Client: What surface of the target does the binder cover? The target is a putative quinol monooxygenase from Ectobacillus, and the binder is an 81-residue minibinder.

Target sequence: MIIIHATLTIDATKEALFLQEITPLLEASRAEEGNISYTLTKNAQKENEFIMVEVWKDLRAVSAHNTSTHFTAFSENARDFVIAPIELKMYEASTLK

Starting binder: MSKKAKEEAKKIIKIKVKNKFEGESLALQGSVGNYLLVVKLDKNNEVELTLFFLADIDDDEFKKDKKEIKKELKKLLKEAQ

Structure prediction before any mutation:
């Protein structure tokens, strides 16, 4: 099981655009066969910081996502709303409960 | 976006790298500075690098950033092996 945290710092004046542009990514990612969950969160303690929390069955599922049209389309337009480097953290994990 | 940066947005790198998913393709993502990277290793051990630009980057800035991009690429290729 693979967990990914993608941290996005968003231009406050473009939050509505960001939420509009990311909706197709959310929907299509959740429909992928290997997706366990795909959740956009807003950091309650940091303005303009969002974290995509992703859970995938395995690296094959992650690989399919990274080459998908919905991921590619979002990534091509990310500079329209992102104002800092994207932070990516990936973990191999197993469920305890 | 500079013309040189656009030319390197999708690049096939002809190097031999053992894919840990023998006979299958693997695509890993990474990030450094103003770039998001997707590195695809195909079943023929060919590497394709796709760069997504997170800001407007001129030629001089991209030239300086290439060292960091190459370092991140090397890290991702090591993870794929």
């Amino acid at each position: 099981m693979i967990i990914i945290h993608a941290t996005l710092t968003i231009d406050a004046t473009k939050e509505a655009l960001f939420l509009q542009e990311i909706t197709p990514l959310l929907e299509a990612s959740r429909a992928e066969e290997g997706n366990i969950s795909y959740t956009l969160t807003k950091n309650a303690q940091k303005e303009n910081e969002f974290i995509m929390v992703e859970v995938w069955k395995d690296l094959r599922a992650v690989s399919a996502h990274n080459t998908s049209t919905h991921f590619t389309a979002f990534s091509e337009n990310a500079r329209d709303f992102v104002i800092a480097p994207i932070e990516l953290k990936m973990y191999e994990a197993s469920t305890l409960k | 976006m500079s013309k040189k940066a656009k030319e390197e947005a999708k690049k096939i790198i002809k190097i031999k790298v053992k894919n840990k998913f023998e006979g299958e393709s693997l695509a890993l993502q990474g990030s450094v500075g103003n770039y998001l990277l997707v590195v695809k290793l195909d079943k023929n051990n060919e590497v394709e690098l796709t760069l997504f630009f997170l800001a407007d980057i001129d030629d001089d800035e991209f030239k300086k950033d290439k060292k960091e991009i190459k370092k991140e690429l090397k890290k991702l290729l090591k993870e794929a092996q």

Consultant: It covers a helical stretch of the target from Leu59 to Arg79, the following loop around Ile86, and a strand bearing Leu88 and Met90. All structures and outcomes here are computed predictions, not measurements.

Client: In the first round, how would L36A/V38A/F53Y change the interaction with the target?

Consultant: It would weaken it greatly, with no reliable pose predicted. In the starting binder, Val38 rests against the target's Asn66 and Phe71, its strand neighbour Leu36 grazes Phe71, Ser75 and Leu88, and Phe53 brushes Arg79. Two alanines may strip away useful nonpolar surface, but no single mutation can be blamed.

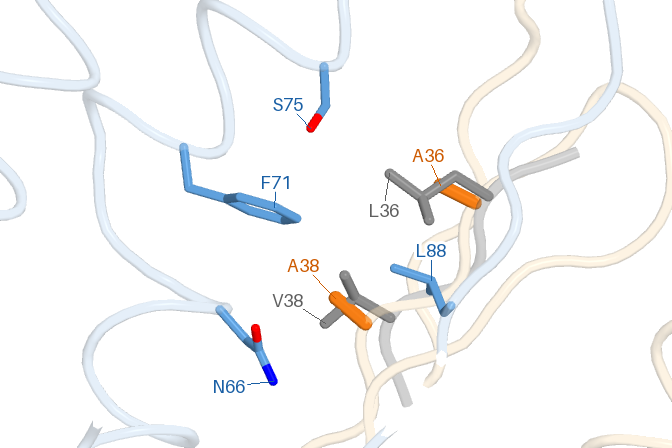
L36A/V38A on the earlier pose near Asn66, Phe71, Ser75 and Leu88, with old side chains gray, new ones orange and target residues blue. Dashes in these pictures mark polar contacts in a single prediction; some don't hold up in repeat predictions, and the text doesn't count them.

Client: Does A27E hurt binding?

Consultant: Yes, badly: the prediction no longer settles on a pose. Ala27, in the binder's first strand, lies against the target's Ser63 and makes backbone hydrogen bonds to Ser63 and Asn66. A long, charged side chain probably fits poorly so close to the helix.

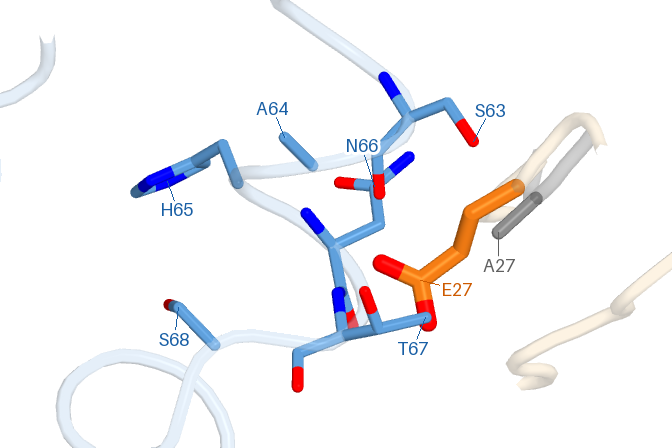
A27E on the earlier pose, beside target Ser63, Asn66 and Thr67.

Client: Is the binder worse after F21E than the running best?

Consultant: Yes, it is predicted to bind far worse, with no dependable pose. The binder's loop residue Phe21 covers the target's Leu59. This design may rely on that nonpolar contact, which a carboxylate would replace poorly.

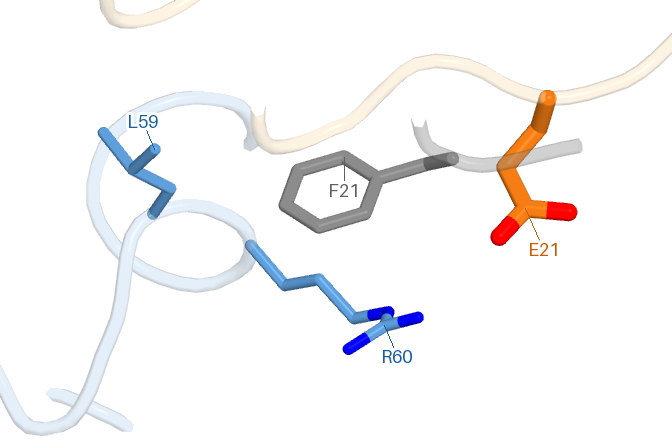
F21E on the earlier pose, near target Leu59 and Arg60.

Client: How would you describe the impact of F53P?

Consultant: Strongly negative, most likely, as the model finds no convincing pose. Phe53, in the binder's third strand, only skims the target's Arg79, so that contact hardly explains it. Proline restricts the backbone, which this design may not accommodate.

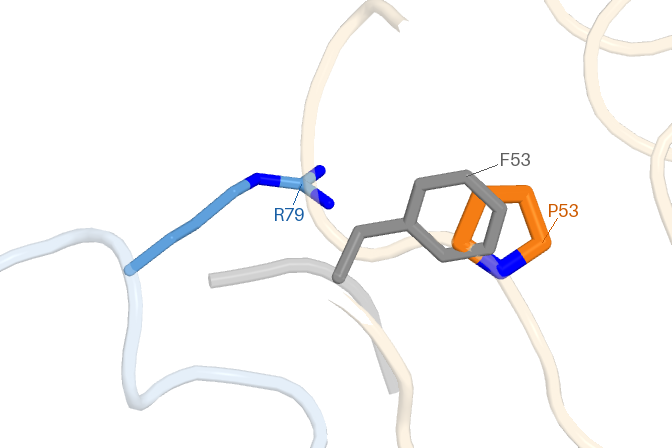
F53P on the earlier pose, next to target Arg79.

Client: Could A27G weaken the interaction?

Consultant: Yes, it likely weakens it severely, leaving no trustworthy pose. Glycine removes the methyl group that meets the target's Ser63 and loosens the backbone that bonds to the helix. With glutamate also failing, alanine's size seems to suit this spot.

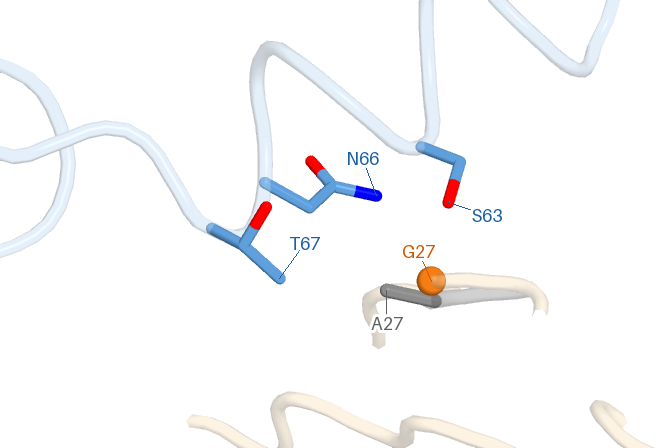
A27G on the earlier pose, with target Ser63, Asn66 and Thr67.

Client: How would Q29A change the interaction?

Consultant: It is predicted to strengthen it, and it becomes the running best. Gln29, in the binder's first strand, hydrogen-bonds to the target's Asn66 and leans on Phe71 and Leu88, whereas alanine only grazes Asn66 and Leu88. The binder's Leu26 gains contact with Leu59, while its Ser31 loses contact with Leu88. A smaller side chain may let the strand settle better, outweighing the lost side-chain bond.

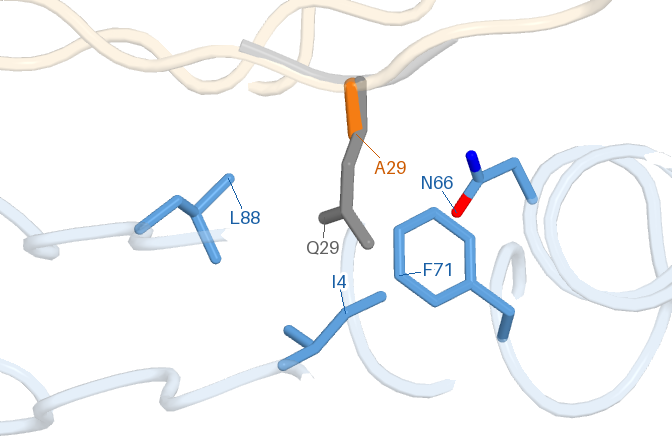
Q29A among target Ile4, Asn66, Phe71 and Leu88.

Client: Does adding K14E/K16L/F62Y hurt binding?

Consultant: No, it is predicted to help greatly, and all three carry forward. These positions, in the binder's helices, make no lasting target contact before or after. Yet the binder's Ile15 and Asn19 take over the target's Leu59 from Phe21 and Leu26. Asn19 also gains a backbone hydrogen bond to Arg60, while Ala27 loses its bond to Asn66. The effect looks indirect, perhaps a repositioned first helix, and cannot be assigned to one mutation.

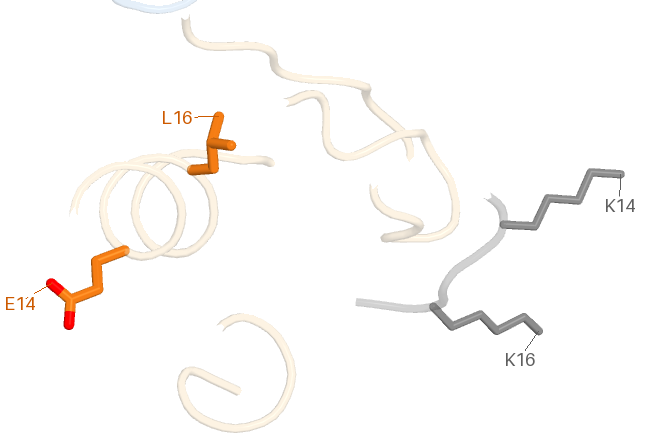
K14E/K16L, with the old binder laid onto the new pose and no target residue close enough to draw.

Client: Is the binder worse after L36F than the running best?

Consultant: No, it should bind about the same, so Leu36 stays. In the binder's second strand, leucine lightly touches the target's Phe71, Ser75, Ile86 and Leu88, and phenylalanine presses against them all. This mostly nonpolar patch accepts a ring without apparently rewarding it.

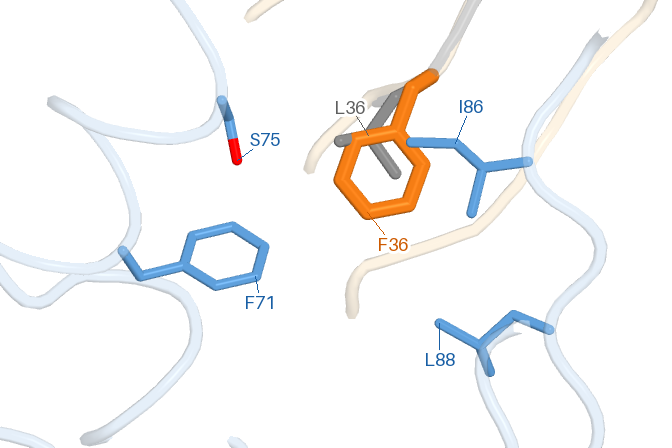
L36F facing target Phe71, Ser75, Ile86 and Leu88.

Client: How would you describe the impact of F21E on this newer design?

Consultant: Negligible, most likely, and it is not kept. Phe21 now lies against the target's Arg60, which glutamate only brushes. The same mutation was very damaging when Phe21 covered Leu59, so handing that job to Ile15 and Asn19 seems to have made the ring dispensable.

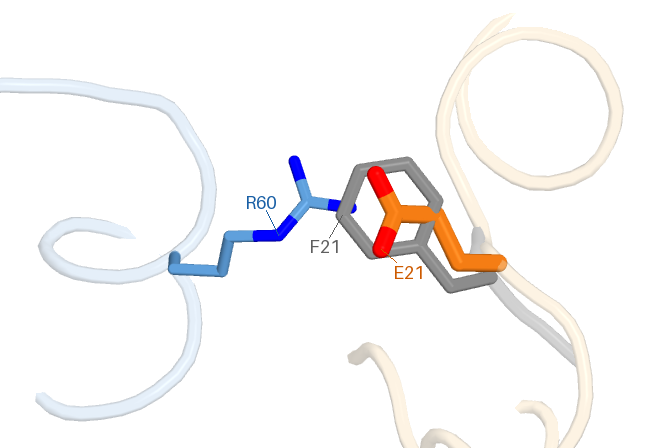
F21E beside target Arg60.

Client: Could L28I weaken the interaction?

Consultant: Unlikely; the predicted binding stays similar, and Leu28 remains. This first-strand residue contacts the target's Met90 as leucine and Leu59 as isoleucine, while the binder's Ala29 loses its packing against Asn66 and Phe71. Trading one nonpolar partner for another appears to come out even.

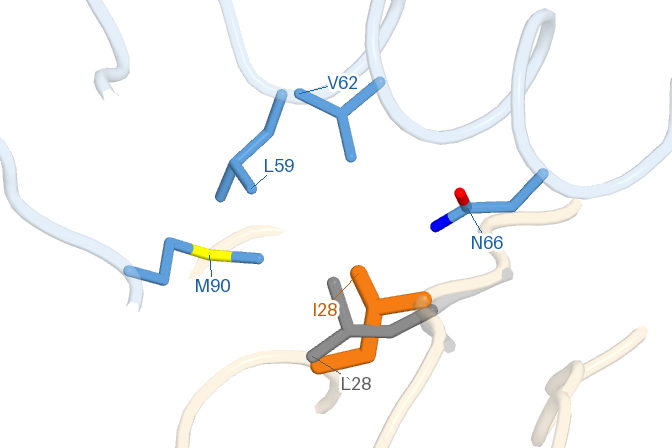
L28I among target Leu59, Val62, Asn66 and Met90.

Client: How would F21D change the interaction?

Consultant: It likely wouldn't change it, so the running best stands. Aspartate replaces the ring's packing on the target's Arg60 with a salt bridge. The charges match, but such a pairing may only repay the cost of shedding water and losing the ring.

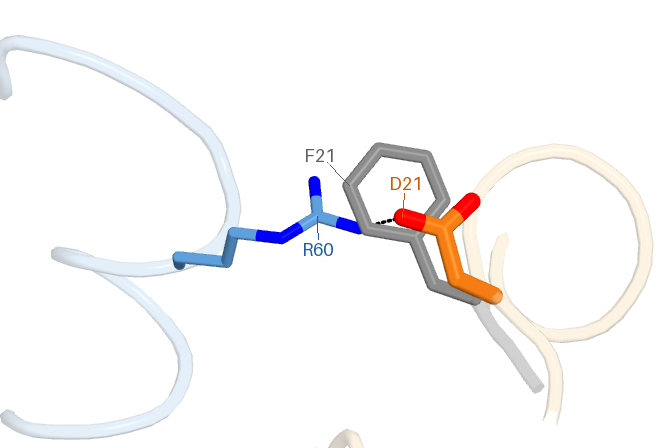
F21D next to target Arg60.

Client: Does A27Q hurt binding?

Consultant: Yes, it is expected to hurt, and is dropped. Glutamine keeps the backbone bond to the target's Ser63, adds a side-chain hydrogen bond to it, and packs against Ser63 and Thr67. However, the binder's Leu28 shifts from Met90 to Leu59. The extra bulk may nudge the strand out of its preferred position despite the added contacts.

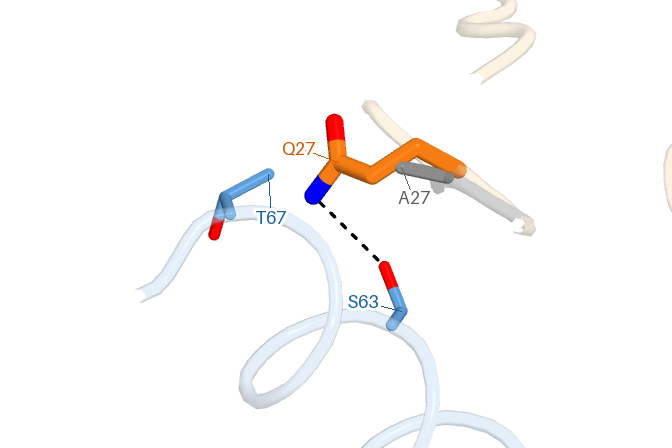
A27Q against target Ser63 and Thr67.

Client: Is the binder worse after F53P than the current running best?

Consultant: No, it is predicted to bind better, and proline is carried forward. Phe53 rests on the target's Arg79, which proline hardly reaches, but the binder's neighbouring Leu54 gains contact with Val82, while Ala29 loses Phe71. Proline may steer Leu54 toward the target's nonpolar loop. Since it wrecked the starting design's pose, the benefit seems to depend on mutations adopted since.

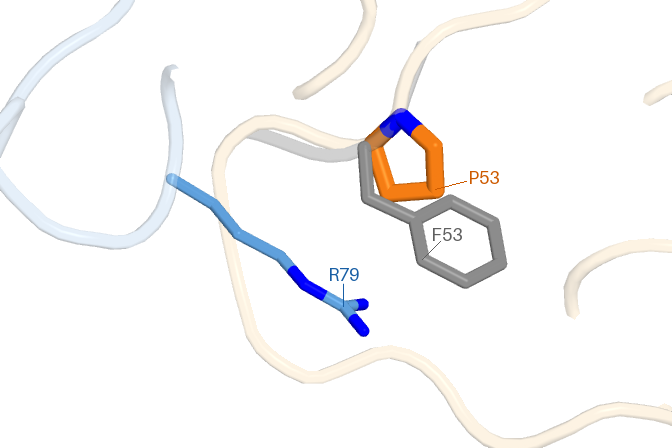
F53P near target Arg79.

Client: How would you describe the impact of S31G?

Consultant: Negligible, most likely, so Ser31 stays. This first-strand serine hydrogen-bonds to the backbone of the target's Ile86, whereas glycine just skims Ile86 and Leu88. The binder's Leu54 also loses Val82 and Pro85. The contacts don't explain why this costs so little, and they caution against crediting Val82 alone for proline's benefit.

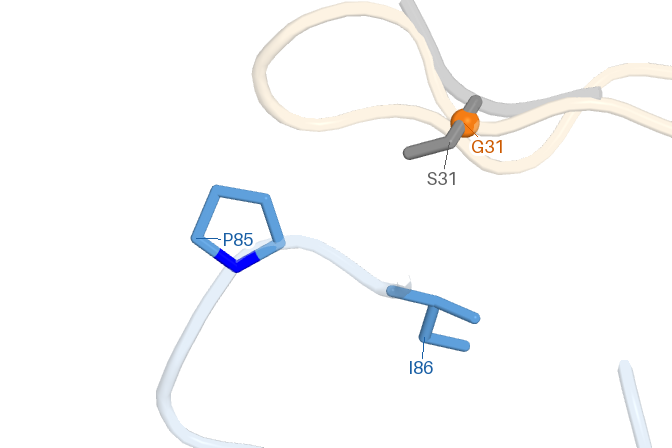
S31G beside target Pro85 and Ile86.

Client: Could I15E/A27Y/A55L weaken the interaction?

Consultant: Yes, it likely weakens it drastically, and no credible pose emerges. In the running best, Ile15 covers the target's Leu59, Ala27 bonds through its backbone to Ser63, and the loop residue Ala55 grazes Arg79. A charge beside Leu59 and a bulky ring at position 27 are both plausible causes, but their effects cannot be separated.

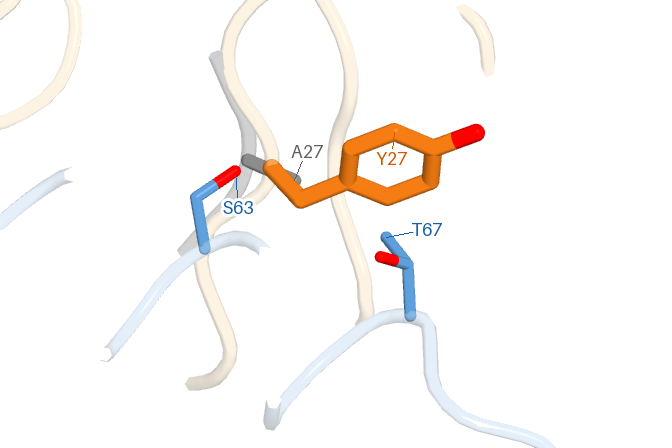
A27Y on the earlier pose, by target Ser63 and Thr67.

Client: How would F52S change the interaction?

Consultant: The predicted binding hardly moves, and Phe52 is retained. From the binder's third strand, the ring spans the target's Thr72, Ser75 and Glu76, while serine reaches only Ser75. The binder's Ala29, Leu36 and Val38 gain contact with Phe71, Ser75 and Asn66 respectively, though Leu54 loses Pro85. Closer packing nearby may make up for the missing ring.

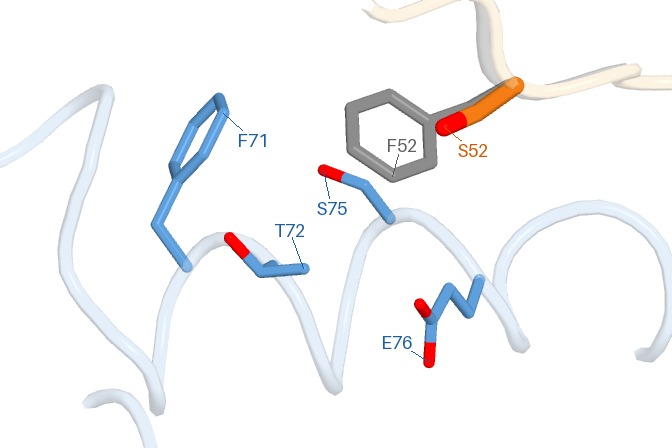
F52S with target Phe71, Thr72, Ser75 and Glu76.

Client: Does I57A hurt binding?

Consultant: Yes, the predicted loss is large. Neither side chain at this binder loop position holds a contact with the target. Even so, Ile15 leaves the target's Leu59, and Ala29 loses both its packing and its backbone bond to Asn66. Leu26 returns to Leu59 and Ala27 bonds to Asn66 again, resembling the earlier, weaker arrangement. Ile57 may support the fold that presents the binding surface.

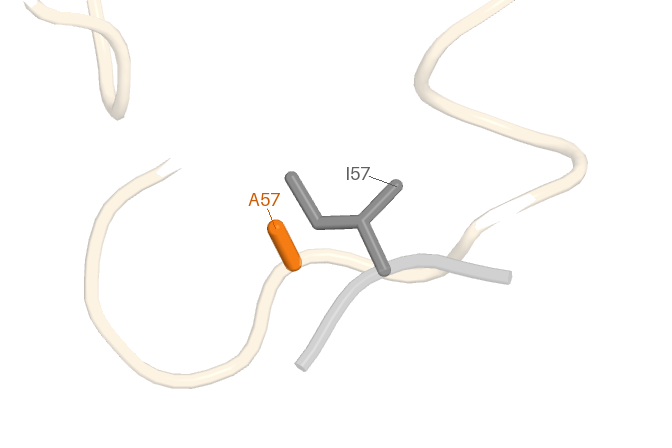
I57A, with no target residue close enough to draw.

Client: Which design comes out best overall?

Consultant: The one carrying K14E/K16L/Q29A/F53P/F62Y. It is predicted to bind far better than the start, with a confidently modelled interface.

Final binder: MSKKAKEEAKKIIEILVKNKFEGESLALAGSVGNYLLVVKLDKNNEVELTLFPLADIDDDEYKKDKKEIKKELKKLLKEAQ

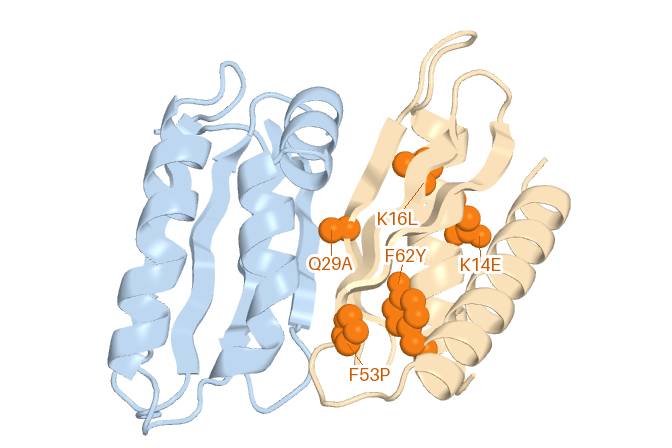
The final complex, with the target pale blue, the binder pale orange and side chains that differ from the start as orange spheres.

Client: So what does this target want from a binder?

Consultant: The predictions favor a strand lying close along the target's helix, with small alanines at binder positions 27 and 29 and backbone hydrogen bonds to Ser63 and Asn66. They also favor nonpolar cover for the target's Leu59, supplied here by Ile15 with help from Asn19.

Around that core, the binder's Leu28 meets Met90, Val38 meets Phe71, and Leu54 meets Val82, Pro85 and Ile86. Glu24 forms a salt bridge with Arg60, though its worth is untested. In the later designs, positions 21, 31, 36 and 52 tolerate the substitutions tried, and proline is favored at 53.

The predictions argue against glycine or larger residues at 27, putting a charge in place of the residue covering Leu59, and trimming Ile57. Extra contacts alone are no guarantee of better predicted binding, and a mutation's value can change with the design around it.